The target is a type II toxin-antitoxin system RelE/ParE family toxin from an unclassified Novosphingobium.

Target sequence: MPSFRITVAARYDLADIDDYSVERFGEEAAEAYARGLTEAFLFLTRYPLSGRLRPELPADTRCKTYRSHLIFYRFTDDTVFIQRILHHSQDAAAHLRP

Starting design: MSKKKKRNKKKAKILKERNKEVFKEAAKKSDPKKAKEIKKAGKELDEKVKSTDDYGKVFKAIFKFFLKHPNLNELDINKIFEGEKKLRKQ

The starting design is a helical minibinder of 90 residues that cannot be placed on the target with any confidence. All structures and outcomes here are computed predictions, not experimental measurements. Each variant makes substitutions in the incumbent, the best binder so far, and is judged against it.

## Variant 1: position 84

Glu84 to Lys reverses a charge in binder helix 4, where contacts are unknown. The binder ends up with about the same predicted binding as before. Its placement remains uncertain, and the starting design stays.

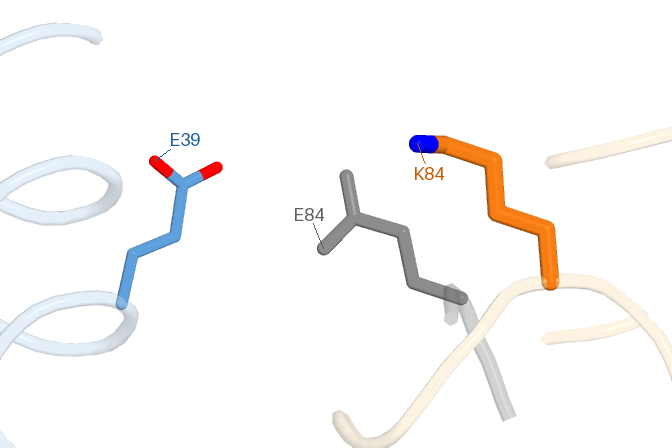
Glu84 to Lys with target Glu39; close-ups show the old side chain in gray, the new in orange and target residues in blue. Here and below, any dashes link polar atoms that lie close in one sampled model; the text goes by what most predictions agree on, which may be fewer bonds.

## Variant 2: positions 59 and 78

Phe59 to Arg in helix 3 and Asn78 to Lys in helix 4 replace residues with no assignable contacts. My expectation is that the pair weakens binding. Without a reliable pose, neither can be singled out, and both are dropped.

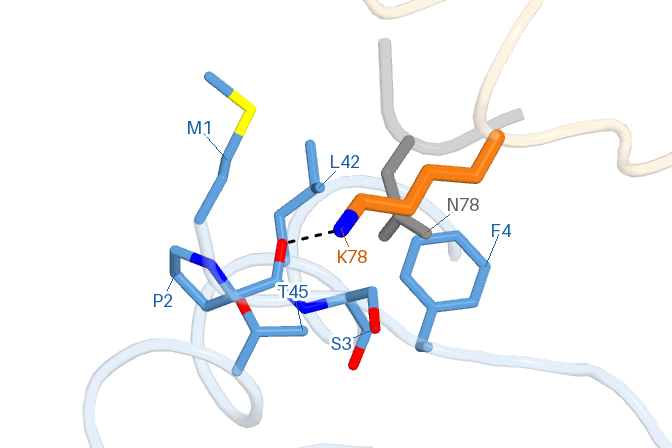
Asn78 to Lys with target Pro2, Ser3, Phe4 and Thr45.

## Variant 3: position 59

Phe59 to His changes the same helix 3 residue alone. The substitution is predicted to compromise affinity and is discarded. No dependable pose explains this, though the position may prefer a hydrophobic ring.

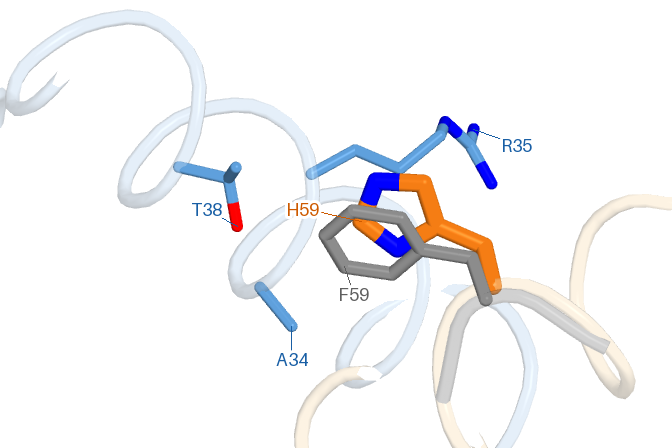
Phe59 to His with target Ala34, Arg35 and Thr38.

## Variant 4: position 60

Lys60 to His replaces a helix 3 lysine whose partners are unknown. The computed verdict is strongly favorable, making this the incumbent. The binder now has a defined pose, with His60 hydrogen bonding to target Asp18 and resting against Asp18, Ala30 and Glu31. A compact, largely neutral side chain may fit here better than lysine, despite the nearby acids.

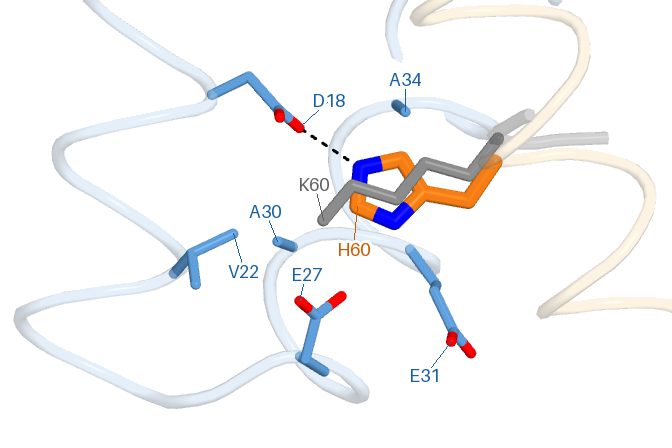
Lys60 to His with target Asp18, Ala30 and Glu31.

## Variant 5: positions 67 and 85

Leu67 to Ile alters a helix 3 residue lying against target Arg11 and Leu14, while Lys85 to Arg alters a helix 4 residue with no lasting contact. In silico, the pair should raise affinity, and both are kept. Ile67 meets target Leu14 and Ala15, while Arg85 sits near the like-charged target Arg46. Better hydrophobic fit is plausible, but the contributions are not separated.

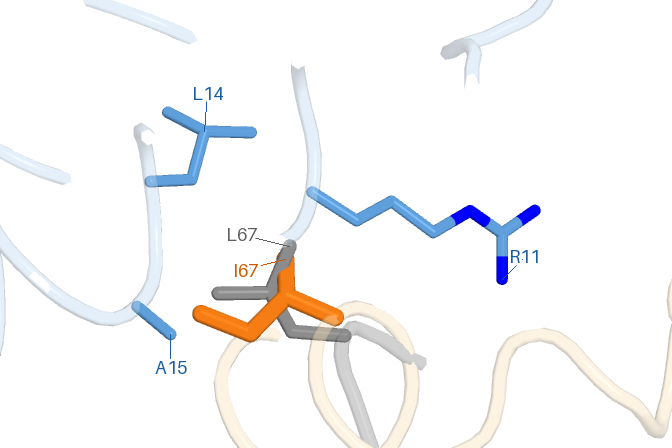
Leu67 to Ile with target Arg11, Leu14 and Ala15.

## Variant 6: positions 60 and 85

His60 to Phe replaces a ring now hydrogen bonded to target Asp18 and Glu27, and Arg85 to Ala removes the charge near target Arg46. Modelled binding ends up worse, so the incumbent stays. The pose shifts, Phe60 reaches target Ala34 but cannot make those hydrogen bonds, and Ala85 has no regular partner. Either substitution could be responsible.

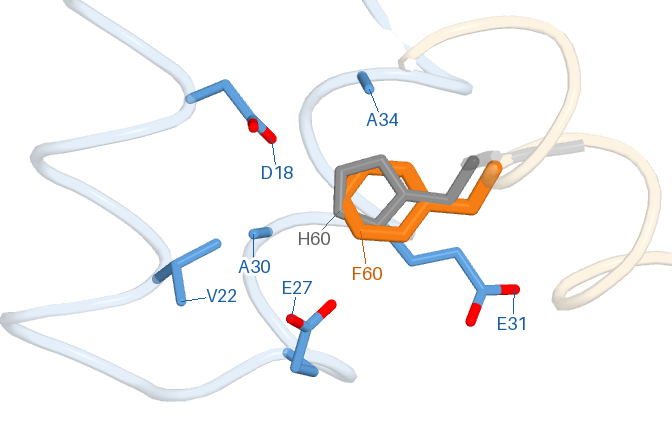
His60 to Phe with target Asp18, Glu27 and Ala34.

## Variant 7: positions 66, 78 and 82

This variant combines Phe66 to Lys, Asn78 to His and Glu82 to Ala. Phe66 bonds through its backbone to target Arg11, Asn78 bonds to the target's Phe4 backbone, and Glu82 grazes target Met1 and Leu42. I expect the set to weaken binding, and it is dropped. Both hydrogen bonds disappear, a likely cost, although His78 still lies against target Ser3 and Phe4.

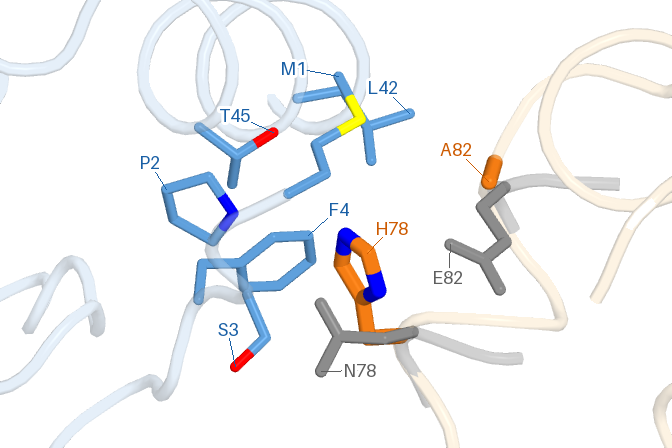
Asn78 to His and Glu82 to Ala with target Met1, Ser3, Phe4 and Leu42.

## Variant 8: position 57

Lys57 to Arg changes a helix 3 residue that brushes target Glu31. The substitution is predicted to leave affinity about the same and is not kept. Arginine's contact is equally faint, suggesting a peripheral position.

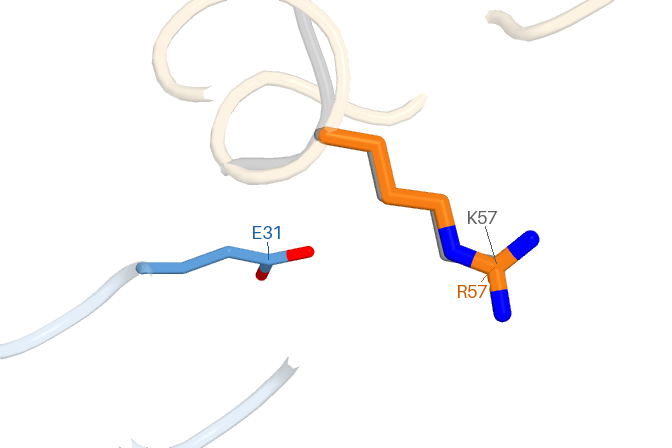
Lys57 to Arg with target Glu31.

## Variant 9: positions 60, 66 and 68

His60 to Met, Phe66 to Ile and Lys68 to Asp all fall in helix 3. His60 bonds to target Asp18 and Glu27, the Phe66 backbone holds target Arg11, and Lys68 skims target Asp19. The predicted verdict is favorable, and all three carry forward.

Met60 lies against target Glu31 and Ala34, Ile66 retains the backbone bond, and Asp68 has no steady partner. Binder Lys64 gains a salt bridge to target Asp18. Credit cannot be divided, but hydrogen bonding at position 60 appears dispensable.

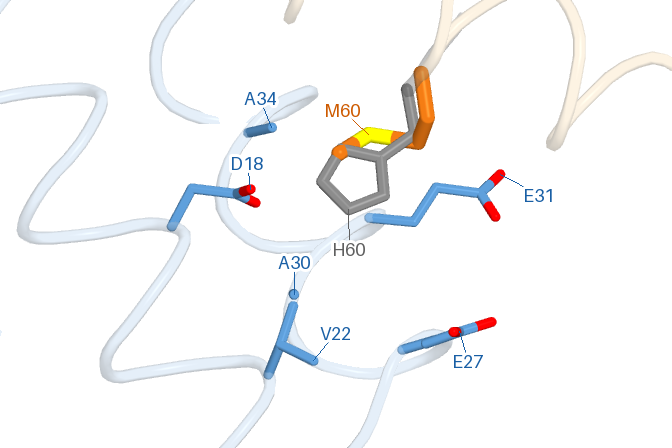
His60 to Met with target Asp18, Glu27, Glu31 and Ala34.

## Variant 10: positions 64 and 70

Lys64 to Phe replaces the partner of target Asp18, and Pro70 to Lys replaces a loop residue seated on target Val8 and Arg11. In silico, the pair should lower affinity sharply, and it is rejected. The binder can no longer be placed reliably. Losing the salt bridge, loosening the loop or bringing positive charge toward target Arg11 could each contribute.

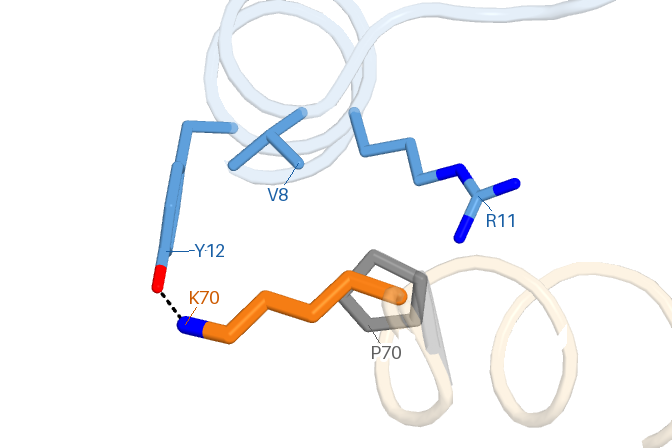
Pro70 to Lys with target Val8, Arg11 and Tyr12.

## Variant 11: position 81

Phe81 to Ile shrinks a helix 4 residue nestled against target Phe4, Thr38 and Leu42. Predicted binding ends up far worse, so phenylalanine stays. Isoleucine reaches the same residues, but the pose shifts and binder Ile66 loses its bond to target Arg11. The larger ring probably fills this hydrophobic patch in a way that sets the binder's position.

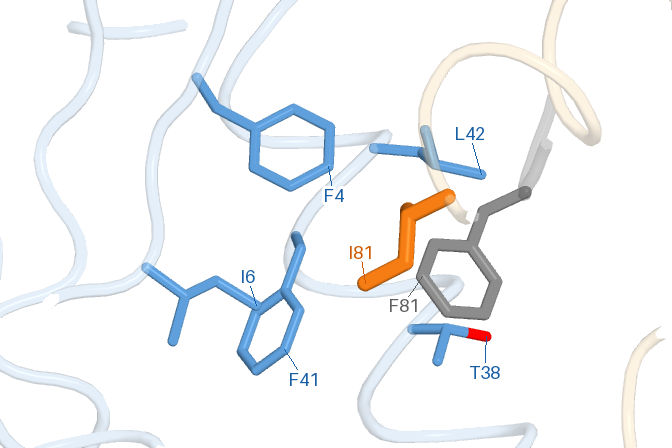
Phe81 to Ile with target Phe4, Thr38 and Leu42.

## Variant 12: position 77

Ile77 to Leu reshapes a helix 4 contact with target Phe4 and Ile6. I expect this to strengthen binding, and it joins the incumbent. Leucine keeps those partners, while hydrogen bonds appear from the binder's His69 backbone to target Arg11 and from binder Asn78 to the target's Pro2 backbone. Branching farther from the main chain may let the helix settle more closely.

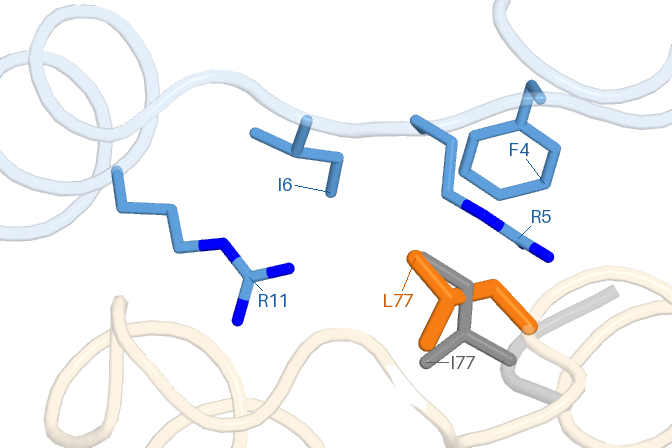
Ile77 to Leu with target Phe4, Ile6 and Arg11.

## Variant 13: position 56

Gly56 to Arg adds a long side chain where helix 3 just reaches target Glu31 and Arg35. The substitution is predicted to compromise affinity and is dropped. Arg56 leans on target Glu31 without a salt bridge, perhaps too little to offset crowding or repulsion from target Arg35.

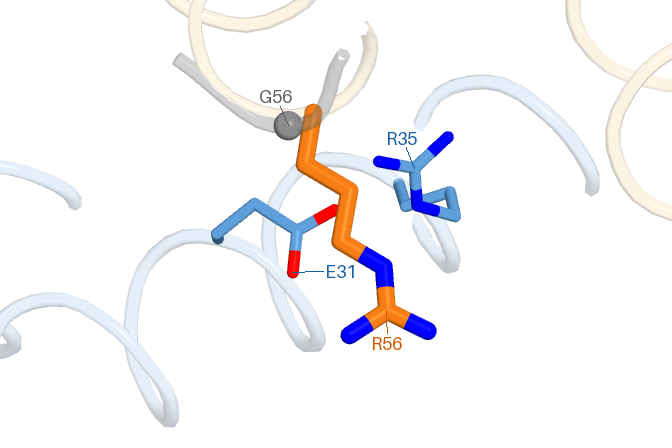
Gly56 to Arg with target Glu31 and Arg35.

## Variant 14: positions 63 and 64

Phe63 to Tyr changes a ring lying on target Ala34 and Thr38, and Lys64 to Arg changes the partner of target Asp18. The modelled verdict is favorable, and both are adopted. Tyr63 keeps the ring's contacts, while Arg64 bridges target Asp18 and Asp19 and rests on Ala15. Arginine's broad charged group plausibly suits these clustered acids, though tyrosine may also contribute.

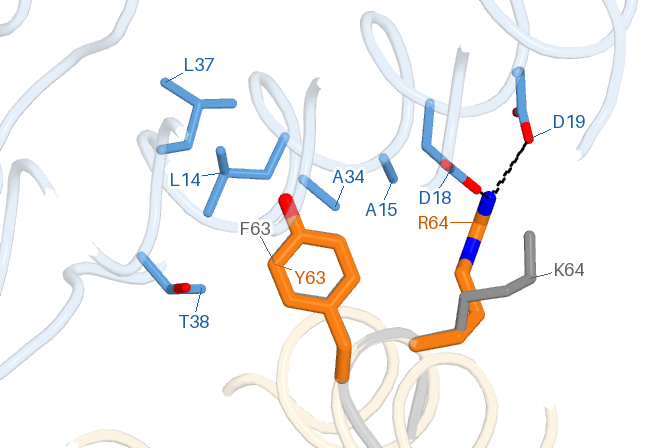
Phe63 to Tyr and Lys64 to Arg with target Asp18, Asp19, Ala34 and Thr38.

## Variant 15: positions 64, 77 and 85

Arg64 to Lys, Leu77 to Ile and Arg85 to Lys restore starting residues. Arg64 engages target Ala15, Asp18 and Asp19, Leu77 covers target Phe4 and Ile6, and Arg85 now lies along target Glu39 and Leu42. In silico, the reversal should lower affinity greatly, so the incumbent stands. Of those target partners, only Asp18 and Phe4 remain with these positions, suggesting that reach and shape matter even when charge is conserved.

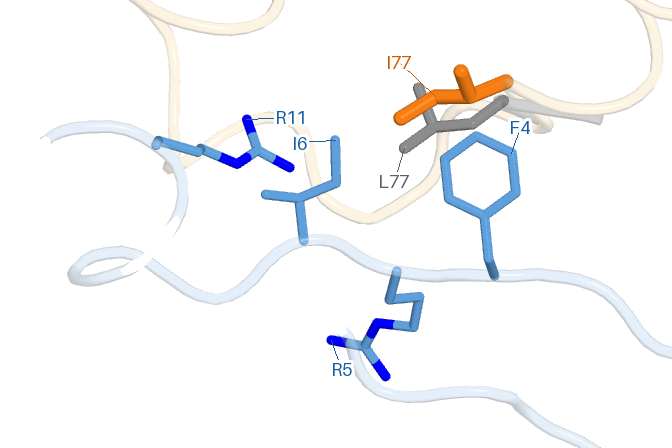
Leu77 to Ile with target Phe4 and Ile6.

## Variant 16: position 59

Phe59 to Met replaces a ring resting on target Arg35. My expectation is much weaker binding, and phenylalanine stays. Methionine keeps that contact, but binder Arg88 loses its packing against target Arg35, and binder Asn73 its bond to target Arg11. A flat, rigid ring may support the target's Arg35 better than a flexible chain.

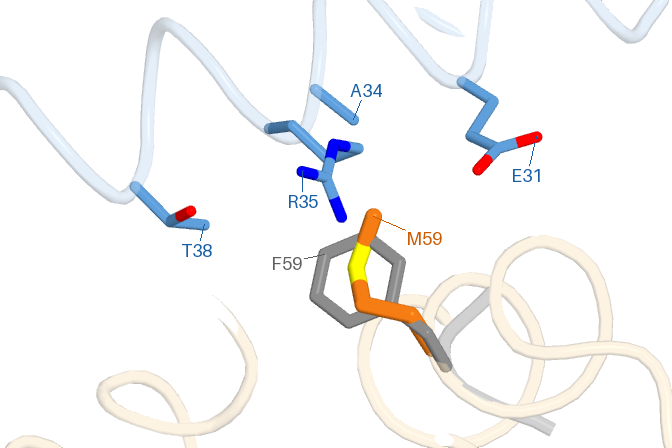
Phe59 to Met with target Ala34, Arg35 and Thr38.

## Variant 17: position 85

Arg85 to Phe replaces the residue lying along target Glu39 and Leu42, near Arg46. The substitution is predicted to compromise affinity severely and is rejected. Phe85 contacts target Phe4, Phe41 and Leu42 in a shifted pose, with helix 3 contacts rearranged. Reaching this hydrophobic patch seems to pull the binder out of register.

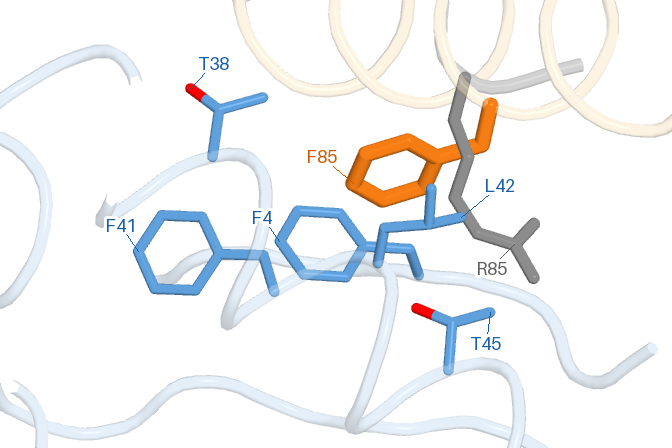
Arg85 to Phe with target Phe4, Phe41 and Leu42, the old binder overlaid on the new pose.

## Variant 18: positions 47, 73 and 78

This variant combines Glu47 to Lys, Asn73 to Gln and Asn78 to Leu. Glu47 in helix 2 has no persistent target contact, loop residue Asn73 hydrogen bonds to target Arg11, and Asn78 to target Thr45 and the Pro2 and Phe4 backbones. The computed verdict is favorable, and all three are kept.

Gln73 bonds to target Arg5 and the Ile6 backbone, Leu78 lies against target Met1 and Phe4, and Lys47 remains unengaged. Together, the new bonds and nonpolar packing around the target's strand may outweigh the bonds given up.

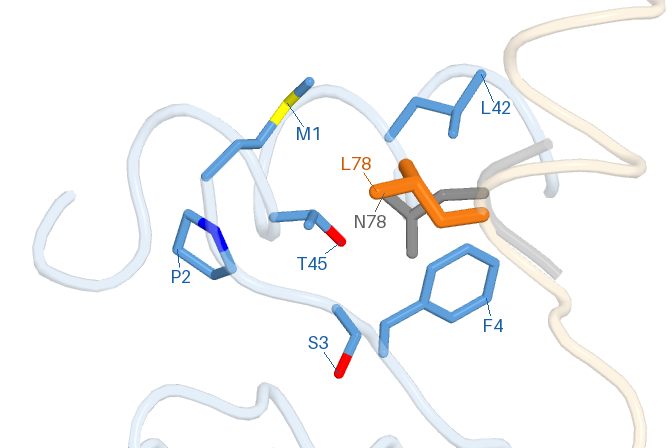
Asn78 to Leu with target Met1, Pro2, Phe4 and Thr45.

## Variant 19: positions 68, 70 and 73

The substitutions are Asp68 to Tyr, Pro70 to Tyr and Gln73 to Glu. Asp68 grazes target Ala15, Pro70 sits on target Val8, Arg11 and Tyr12, and Gln73 bonds to target Arg5 and Ile6. Predicted binding ends up far worse, and none is kept.

Tyr68 gains a hydrogen bond to target Asp19 and Glu73 a salt bridge to target Arg5. However, Tyr70 retains only target Val8, the bond to target Ile6 goes, and the binder's Leu72 backbone releases target Arg11. A disturbed loop shape is a plausible cause.

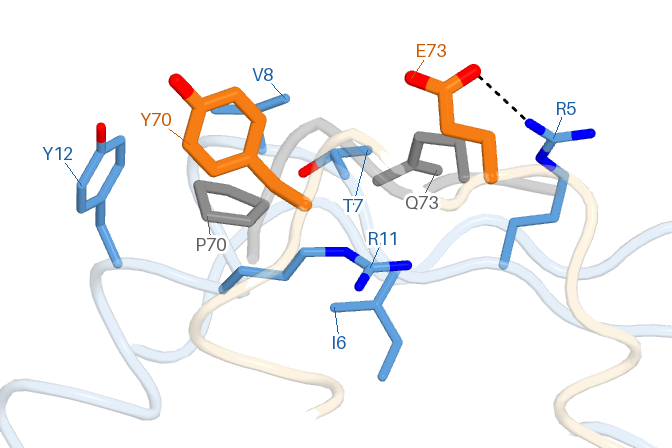
Pro70 to Tyr and Gln73 to Glu with target Arg5, Ile6, Val8, Arg11 and Tyr12.

## The resulting design

Variant 18 is the best overall, with a confident modelled interface and far better predicted binding than the start.

Final sequence: MSKKKKRNKKKAKILKERNKEVFKEAAKKSDPKKAKEIKKAGKELDKKVKSTDDYGKVFMAIYRFIIDHPNLQELDLLKIFEGERKLRKQ

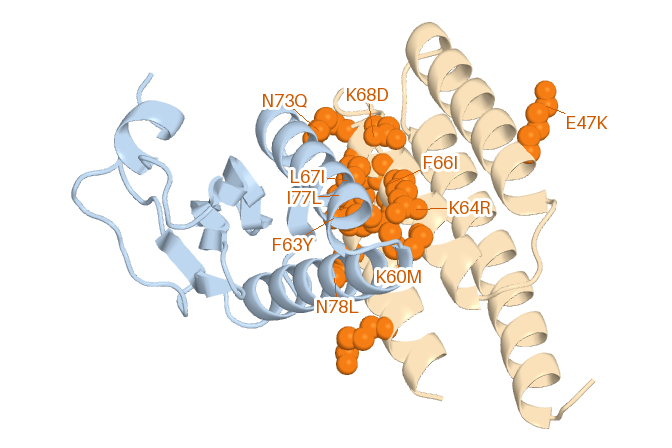
The final complex, with the target pale blue, the binder pale orange and side chains that differ from the start as orange spheres.

## What the target wants

In binder helix 3, the predictions favor Phe59 against target Arg35, Met60 and an aromatic residue at 63 around target Ala34, Arg64 bridging target Asp18 and Glu27, and aliphatic Ile67 on target Leu14 and Ala15. In the loop, they favor Pro70, Gln73 reaching the target's strand, and a shape that offers target Arg11 the backbones of binder residues 66, 69 and 72.

In helix 4, they favor hydrophobic Leu77, Leu78 and Phe81 around target Phe4, with Arg85 along target Glu39 and Leu42. Binder Glu82, Glu84 and Arg88 add salt bridges to target Arg46, Arg35 and Glu39, respectively.

Single substitutions support Phe59, Leu77, Phe81 and Arg85; the other choices rest on combined changes or modelled contacts. The predictions argue against replacing the phenyl rings at 59 and 81, placing arginine at 56, lysine at 60 or phenylalanine at 85, and, less certainly, giving up the loop proline or the positive charge at 64.